# Mutating a minibinder against OBP6 from Episyrphus balteatus

The surface this binder covers on OBP6, a hoverfly odorant-binding protein, is largely hydrophobic and built from several helices, with polar and charged residues around its edge. The binder has 64 residues and lays the first of its three helices across that surface.

Target sequence: MKKYTIVFFVVLINTLSNAATVPDRDALLKFVRAAIDDCYEDDAKTIKVEATGAAFESLITSDPNPPRATKCMRFCVMKSHNLYNEDNTLNIKQVQELFKHVYPEIMDETKLNIVGETTEQCVSHSATVEDRCEKSHDIAMCMITKLAQRGIDIKQI

Starting binder: LLFLILFLLSAYRKIEERKGGHMSKEEHEEPFQLMVQVARSVNISEQARQRAISVARKAVDEAQ

This is the structural model for those sequences.
Amino acid sequence: MKKYTIVFFVVLINTLSNAATVPDRDALLKFVRAAIDDCYEDDAKTIKVEATGAAFESLITSDPNPPRATKCMRFCVMKSHNLYNEDNTLNIKQVQELFKHVYPEIMDETKLNIVGETTEQCVSHSATVEDRCEKSHDIAMCMITKLAQRGIDIKQI
Amino acid sequence: LLFLILFLLSAYRKIEERKGGHMSKEEHEEPFQLMVQVARSVNISEQARQRAISVARKAVDEAQ
């Protein structure tokens, strides 16, 4: 009996936590798509990435087996934030600055050094992956795993 | 959370770019509210959601 009351209350709170009107789904998708307006699977820009709601959700939840579009969206958004060097390796300093910006109460000098070391390791681990979308995904999964092993659980924070 | 924030900031920058970088305080509020609504529409913890909204507010404030 009490389990249904608690679940109902939690669901109700989540649905009522926002007093503002919810914009229609097309407006939200249009906003999300602006982030990757010029996103292609390849350097020659021959295959444009289509941002679906499902692909976006897979990216946000760090789905280990996401659709192709999700992998490409990850690469594109990272590139738009200058996280890649010209040779498509990750800029360690920029990655560290991003972590510091997003997780300021967690990231001290020791943890930022771990982030940098882990980024190097994961870039090296994925060096044989030629496809930029698959490489970006492989690096991200590597980062999640290796950071968690060193006490930085980015899926939880 | 990290990629939610990256997406929100990228979308915001694109909106700002399309307006030529001359948005009034009132013009910043609409894209901010869209960022809030996106953050509320995804399946993440409430703590992560509030962090994303906080970063988005800071970005809007710094753009003014």
């Amino acid at each position: 009996m009490k389990k249904y009351t608690i679940v109902f209350f939690v669901v109700l709170i989540n649905t009522l936590s926002n007093a503002a009107t919810v914009p229609d789904r097309d407006a939200l998708l249009k906003f999300v798509r602006a982030a990757i307006d010029d996103c292609y699977e390849d350097d020659a820009k021959t295959i444009k990435v289509e941002a679906t709601g499902a692909a976006f959700e897979s990216l946000i939840t760090s789905d280990p087996n996401p659709p192709r579009a999700t992998k490409c969206m990850r690469f594109c958004v990272m590139k738009s934030h200058n996280l890649y060097n010209e040779d498509n390796t990750l800029n360690i300093k920029q990655v560290q600055e991003l972590f510091k910006h997003v997780y300021p109460e967690i990231m001290d000098e020791t943890k930022l050094n771990i982030v940098g070391e882990t980024t190097e390791q994961c870039v090296s681990h994925s060096a044989t992956v030629e496809d930029r979308c698959e490489k970006s995904h492989d690096i991200a999964m590597c980062m999640i795993t290796k950071l968690a092993q060193r006490g930085i659980d980015i899926k939880q924070i | 959370l990290l990629f939610l924030i990256l997406f929100l900031l990228s979308a915001y920058r694109k909106i700002e770019e399309r307006k030529g970088g001359h948005m009034s305080k009132e013009e910043h509020e609409e894209p901010f509210q869209l960022m809030v609504q996106v953050a509320r529409s995804v399946n993440i913890s409430e703590q992560a959601r509030q962090r994303a909204i906080s970063v988005a507010r800071k970005a809007v404030d710094e753009a003014q």

At the outset, binder Phe7 sits among target Val32, Ala35, Ile36, Phe56, Leu59, Met73 and Val77, while the second helix covers target Phe31. However plausible they look, all structures and binding effects here are computed, not measured. Each design is built on the best design so far and compared with it.

## Alanine 11 to threonine, arginine 51 to glutamate

Binder Ala11 rests against target Phe31 and Ala35, and binder Arg51 forms a salt bridge with target Glu105. With both mutations installed, the binder is predicted to be far inferior. No reliable bound arrangement emerges. Threonine may crowd a tight spot, or glutamate may repel Glu105.

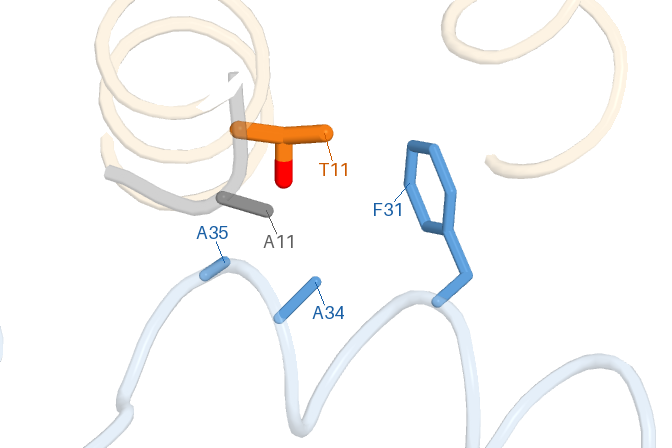
Alanine 11 to threonine near Phe31, Ala34 and Ala35, with the old side chain gray, the new one orange and target residues blue. Dashes in these pictures mark polar contacts in a single prediction; the text counts only contacts that most of the models share.

## Arginine 18 to glutamate, valine 38 to alanine

Binder Arg18 pairs with target Asp37, and binder Val38 contacts target Phe31, Val32 and Phe56. Through these mutations, predicted affinity falls. Glu18 finds no stable partner, and Ala38 touches only target Leu28. Both the lost charge pair and the thinner hydrophobic packing could contribute.

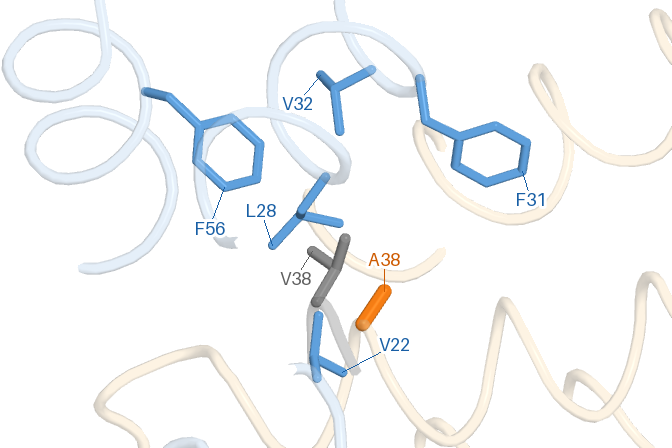
Valine 38 to alanine, with target Leu28, Phe31, Val32 and Phe56.

## Leucine 6 to phenylalanine, lysine 14 to leucine

Binder Leu6 lies against target Val77, His81 and Leu98, its backbone hydrogen-bonded to His81; binder Lys14 touches target Ala34. Per the model, the pair probably impairs recognition. Phe6 keeps those contacts and adds target Leu83, and Leu14 still meets Ala34. However, binder Ser10 loses its hydrogen bond to target Ser80, so the larger ring may nudge the helix.

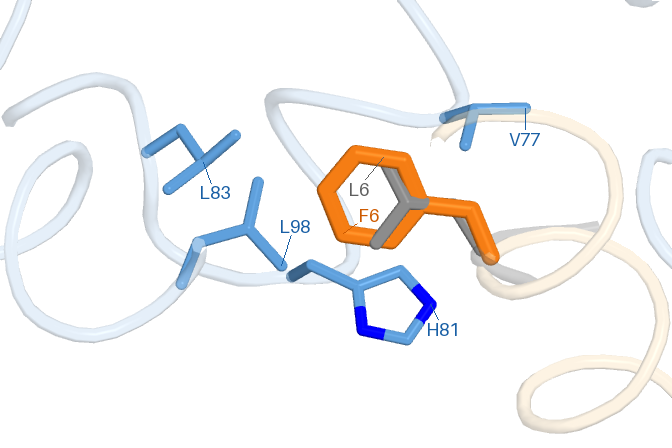
Leucine 6 to phenylalanine, with target Val77, His81, Leu83 and Leu98.

## Alanine 11 to leucine, arginine 13 to glutamate

Here the mutations replace binder Ala11, against target Phe31 and Ala35, and binder Arg13, hydrogen-bonded to target His81. Predicted binding is diminished. Leu11 retains only Phe31, Glu13 merely grazes His81, and the bonds to target Ser80 and Asp37 disappear. As with threonine, extra bulk at position 11 may keep the helix from seating closely.

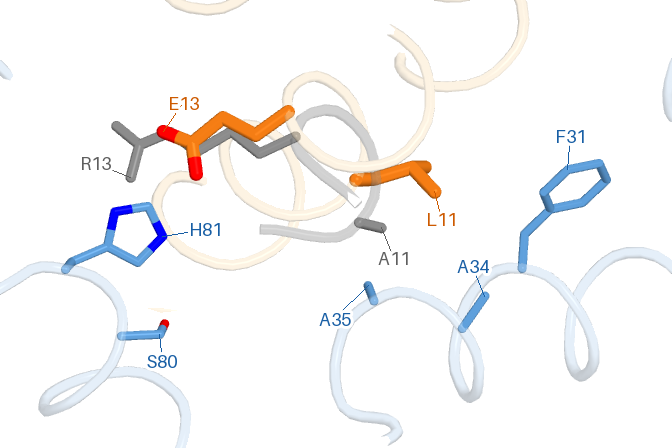
Alanine 11 to leucine and arginine 13 to glutamate, with target Phe31, Ala35, Ser80 and His81.

## Leucine 6 to alanine, methionine 35 to leucine

Binder Leu6 fills the space by target Val77, His81 and Leu98, and binder Met35 leans on target Phe31. Computed affinity after these mutations stands far below that of the starting design. The complex has no dependable geometry. Alanine plausibly leaves a hydrophobic gap, though Leu35 may share the responsibility.

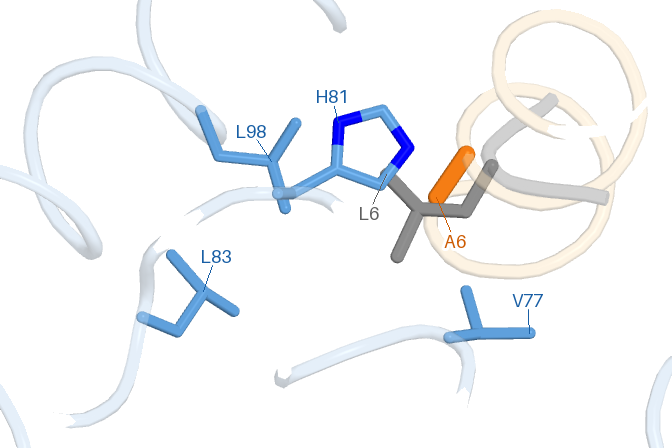
Leucine 6 to alanine, with target Val77, His81, Leu83 and Leu98.

## Leucine 6 to glutamine, arginine 40 to asparagine

Binder Leu6 contacts target Val77, His81 and Leu98, whereas binder Arg40 only brushes target Asn18. With Gln6 and Asn40 in place, the binder is expected to be inferior. It shifts on the target, Asn40 makes no lasting contact, and Gln6 keeps His81 and Leu98 but loses Val77. A polar amide probably suits this greasy spot poorly.

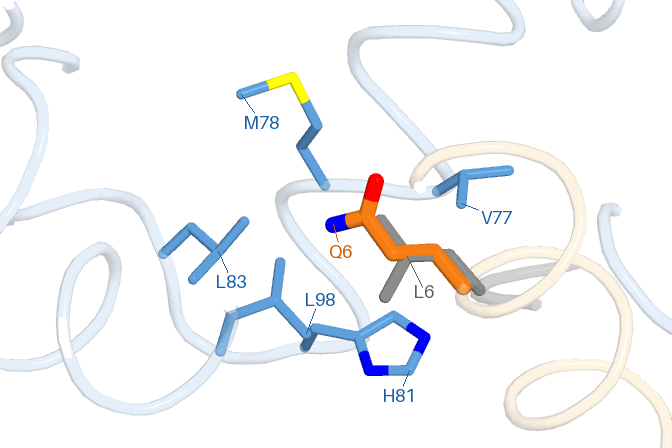
Leucine 6 to glutamine, with target Val77, Met78, His81 and Leu98.

## Tyrosine 12 to aspartate, arginine 18 to lysine

Binder Tyr12 skims target Phe31, and binder Arg18 bridges to target Asp37. With this modification, modelled affinity drops. Neither new residue holds a contact, and binder Arg13 loses its bond to target His81. Positive charge alone seems insufficient at position 18, where arginine's reach may matter, although Asp12 confounds the comparison.

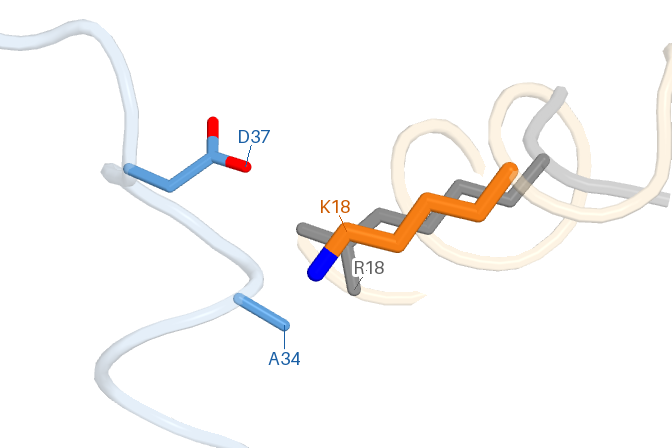
Arginine 18 to lysine, with target Ala34 and Asp37.

## Leucine 1 to tryptophan, leucine 6 to tyrosine

Binder Leu1 touches target Ile157, and binder Leu6 sits by target Val77, His81 and Leu98. The model suggests that these mutations severely impair recognition. It cannot place the binder with confidence. Either ring could be too bulky, and tyrosine would also bring a hydroxyl into mostly nonpolar surroundings.

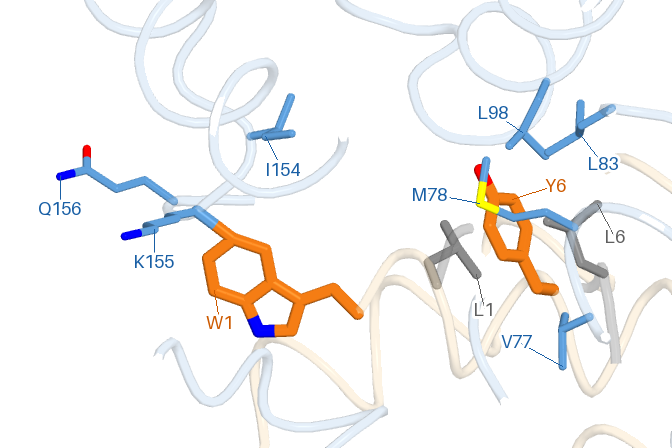
Leucine 1 to tryptophan and leucine 6 to tyrosine, with target Val77, Leu83, Leu98 and Gln156.

## Isoleucine 44 to leucine, alanine 48 to aspartate

The residues examined here are binder Ile44, which grazes target Ile60, and binder Ala48, which has no steady contact. Predicted binding is enhanced, and both mutations are carried forward. Leu44 lightly touches Ile60 and target Gln156, while Asp48 stays free. The gain appears elsewhere: binder Leu2 and Phe3 now hydrogen-bond, backbone to backbone, with target Ile157. The effect is probably indirect and cannot be assigned to either mutation alone.

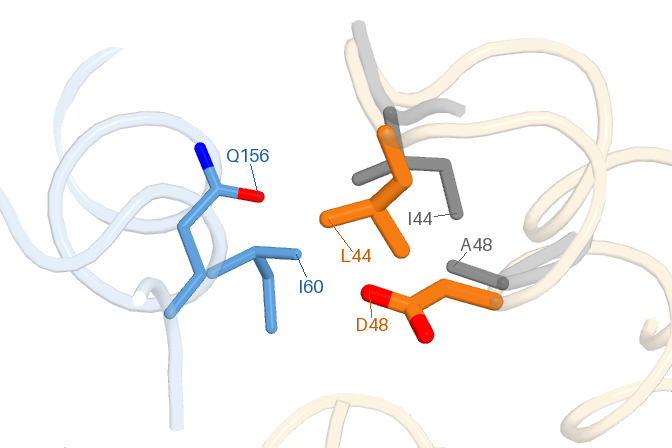
Isoleucine 44 to leucine and alanine 48 to aspartate, with target Ile60 and Gln156.

## Asparagine 43 to leucine, arginine 51 to tyrosine

Binder Asn43 brushes target Glu57, Thr61 and Gln156; binder Arg51 lies on target Pro104 and pairs with Glu105. Predicted affinity afterward is below that of the best design so far. Leu43 loses Gln156, and Tyr51 contacts target Tyr103 and bonds to the Val102 backbone. That apparently fails to offset losing the salt bridge and binder Leu2's bond to target Ile157.

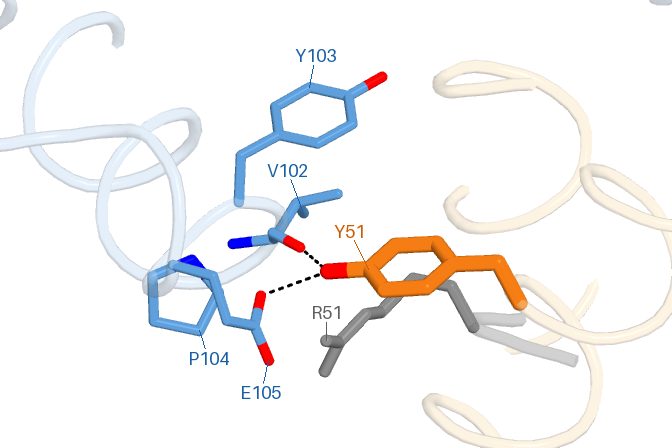
Arginine 51 to tyrosine, with target Val102, Tyr103, Pro104 and Glu105.

## Tyrosine 12 to isoleucine, leucine 44 to lysine

Binder Tyr12 has only glancing contact with target Phe31, as binder Leu44 does with target Ile60 and Gln156. With Ile12 and Lys44 installed, the binder should be far inferior by prediction. No trustworthy complex forms. Such light contacts do not explain this; these residues may instead support the binder's own fold.

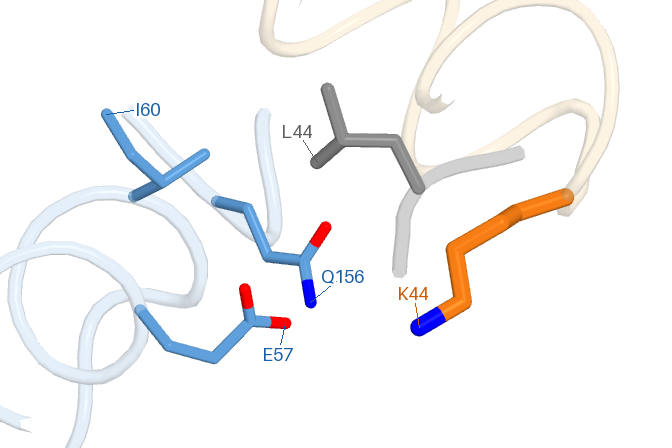
Leucine 44 to lysine, laid onto the earlier design's pose, with target Glu57, Ile60 and Gln156.

## Leucine 4 to tryptophan, glutamine 37 to leucine

Binder Leu4 rests on target Ile60, and binder Gln37 has no regular partner. Through this pair, computed affinity declines. Leu37 stays free and Trp4 adds target Leu59, but binder Leu2 and Phe3 lose their backbone bonds to target Ile157. The bulky indole may disturb that neighboring pairing.

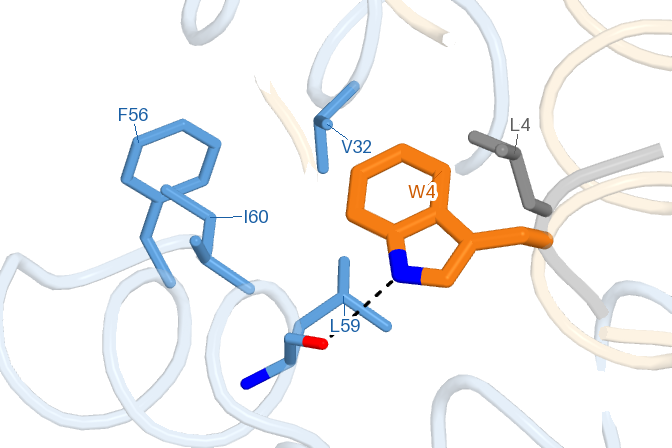
Leucine 4 to tryptophan, with target Phe56, Leu59 and Ile60.

## Arginine 13 to leucine, leucine 34 to alanine

Binder Arg13 hydrogen-bonds to target His81 and the Ser80 backbone, and binder Leu34 covers target Phe31. According to the model, these mutations probably weaken recognition. Ala34 still touches Phe31, but Leu13 holds nothing. Like glutamate, leucine cannot donate side-chain hydrogen bonds, a likely part of the cost.

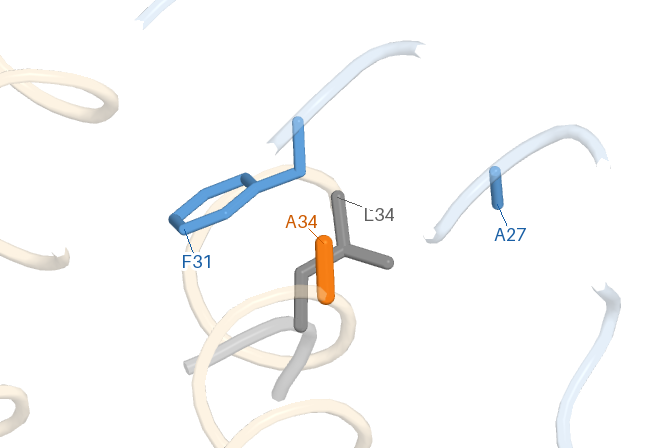
Leucine 34 to alanine, with target Ala27 and Phe31.

## Proline 31 to threonine, serine 41 to glutamate

Here the mutations fall on binder Pro31, which skims target Phe31, and binder Ser41, which sits against target Pro23. Modelled binding is strengthened, and both are kept. Thr31 has no steady contact, and Glu41 only brushes target Arg25 and Leu28, so contacts explain little. Removing proline may steady the second helix, or glutamate may be weakly attracted to Arg25.

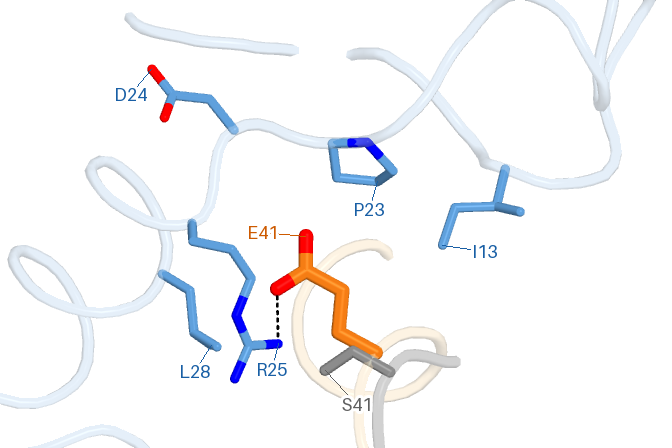
Serine 41 to glutamate, with target Pro23, Arg25 and Leu28.

## Leucine 4 to lysine, glutamate 16 to aspartate

Binder Leu4 contacts target Ile60, while binder Glu16 has no consistent partner. Predicted affinity is about level with that of the best design so far, and the mutations are not kept. The binder shifts, with Asp16 still free and Lys4 touching target Leu59 and hydrogen-bonding to Ser62 and Gln156. These gains may balance the backbone bonds that binder Leu1 and Leu2 lose with target Ile157.

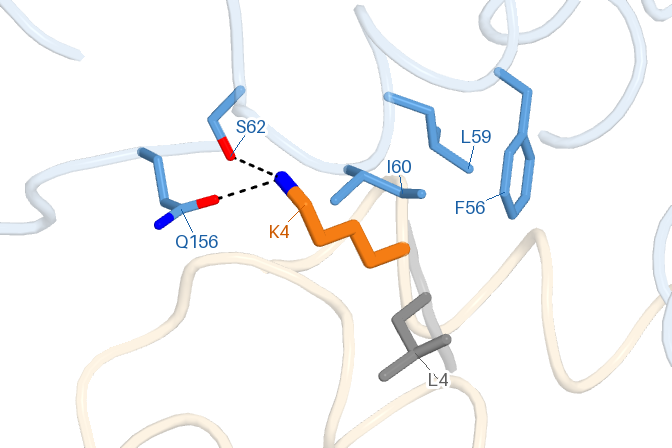
Leucine 4 to lysine, with target Leu59, Ile60, Ser62 and Gln156.

## Leucine 6 to threonine, glutamate 27 to arginine

Binder Leu6 nestles against target Val77, His81 and Leu98; binder Glu27 makes no stable contact. With Thr6 and Arg27 installed, the predicted binder is much poorer. Arg27 remains free. Thr6 keeps the same neighbors, but the backbone bonds to His81 and target Ile157 are gone. A short, beta-branched side chain may seat the helix differently.

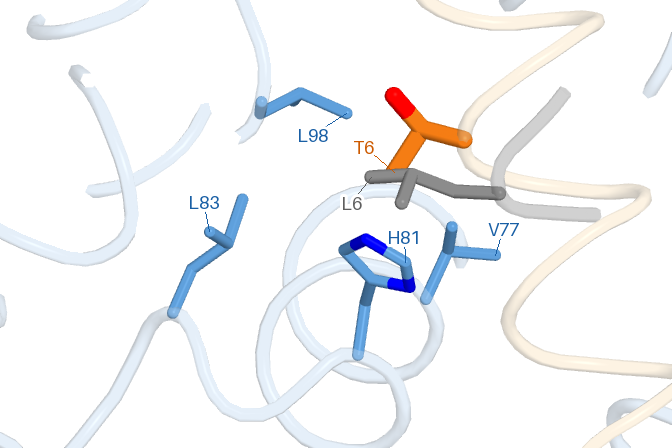
Leucine 6 to threonine, with target Val77, His81, Leu83 and Leu98.

## Methionine 23 to leucine, alanine 63 to leucine

Neither binder Met23 nor binder Ala63 steadily touches the target. Through these mutations, predicted affinity falls sharply. Neither leucine gains a contact, so the interface offers no explanation.

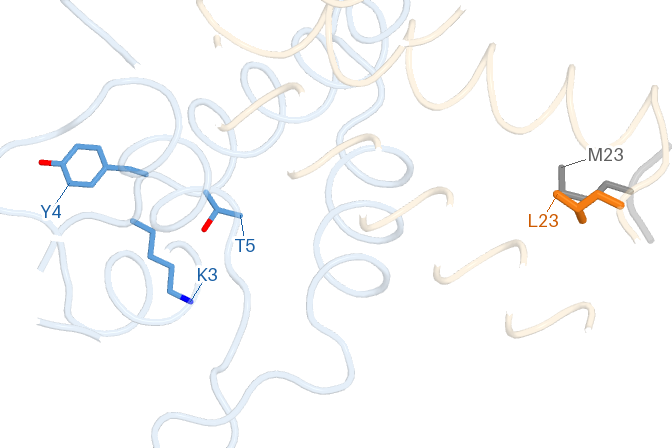
Methionine 23 to leucine, with target Lys3, Tyr4 and Thr5.

## Leucine 9 to glutamate, lysine 19 to glutamine

Binder Leu9 lies against target His81, and binder Lys19 has no fixed partner. Per the model, the pair probably impairs recognition greatly. Gln19 stays free, and Glu9 trades His81 for a hydrogen bond to target His101. Binder Leu6 loses target Val77, and binder Leu2 and Phe3 lose their bonds to target Ile157, suggesting that the new interaction pulls the helix askew.

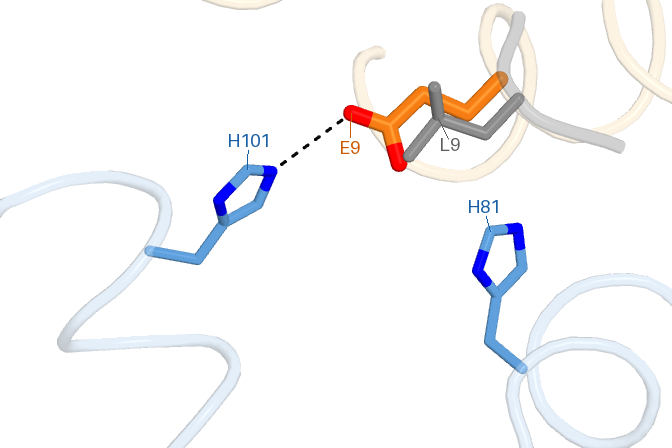
Leucine 9 to glutamate, with target His81 and His101.

## What OBP6 wants from a binder

The best design overall carries proline 31 to threonine, serine 41 to glutamate, isoleucine 44 to leucine and alanine 48 to aspartate. It is predicted to bind far better than the start, with a confidently modelled interface.

Final binder: LLFLILFLLSAYRKIEERKGGHMSKEEHEETFQLMVQVAREVNLSEQDRQRAISVARKAVDEAQ

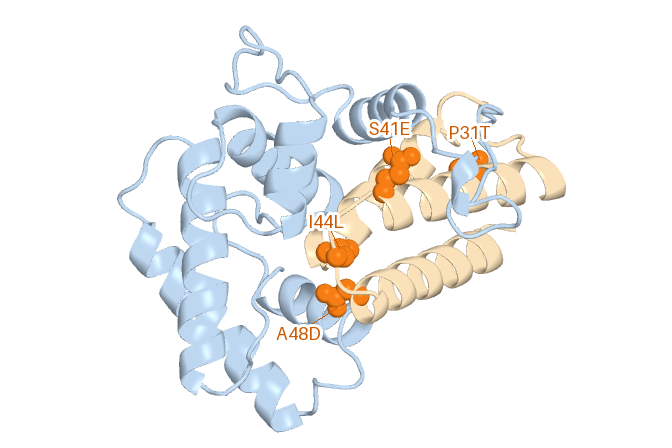
The final complex, with the target pale blue, the binder pale orange and side chains that differ from the start as orange spheres.

The predictions favor a hydrophobic first helix. Binder Leu2, Phe3 and Phe7, never mutated here, make broad nonpolar contacts, and the backbone of the first three residues pairs with target Ile157. Position 6 appears to need leucine's size and shape, since every design with a smaller, polar or aromatic replacement fares worse. Position 9 favors leucine against target His81, and position 11 a small alanine. Binder Leu34, Met35 and Val38 supply hydrophobic cover for target Phe31.

Around the edge, the predictions favor binder Ser10 and Arg13 as hydrogen-bond donors near target Ser80 and His81, Arg18 opposite target Asp37, and Arg51 by the target stretch from His101 to Glu105. Position 4 can accommodate lysine.

Because mutations come in pairs, these individual preferences remain inferences. Taken together, the predictions argue against bulky additions to the first helix, against replacing the edge arginines, and against gaining a contact at the expense of the backbone pairing with target Ile157.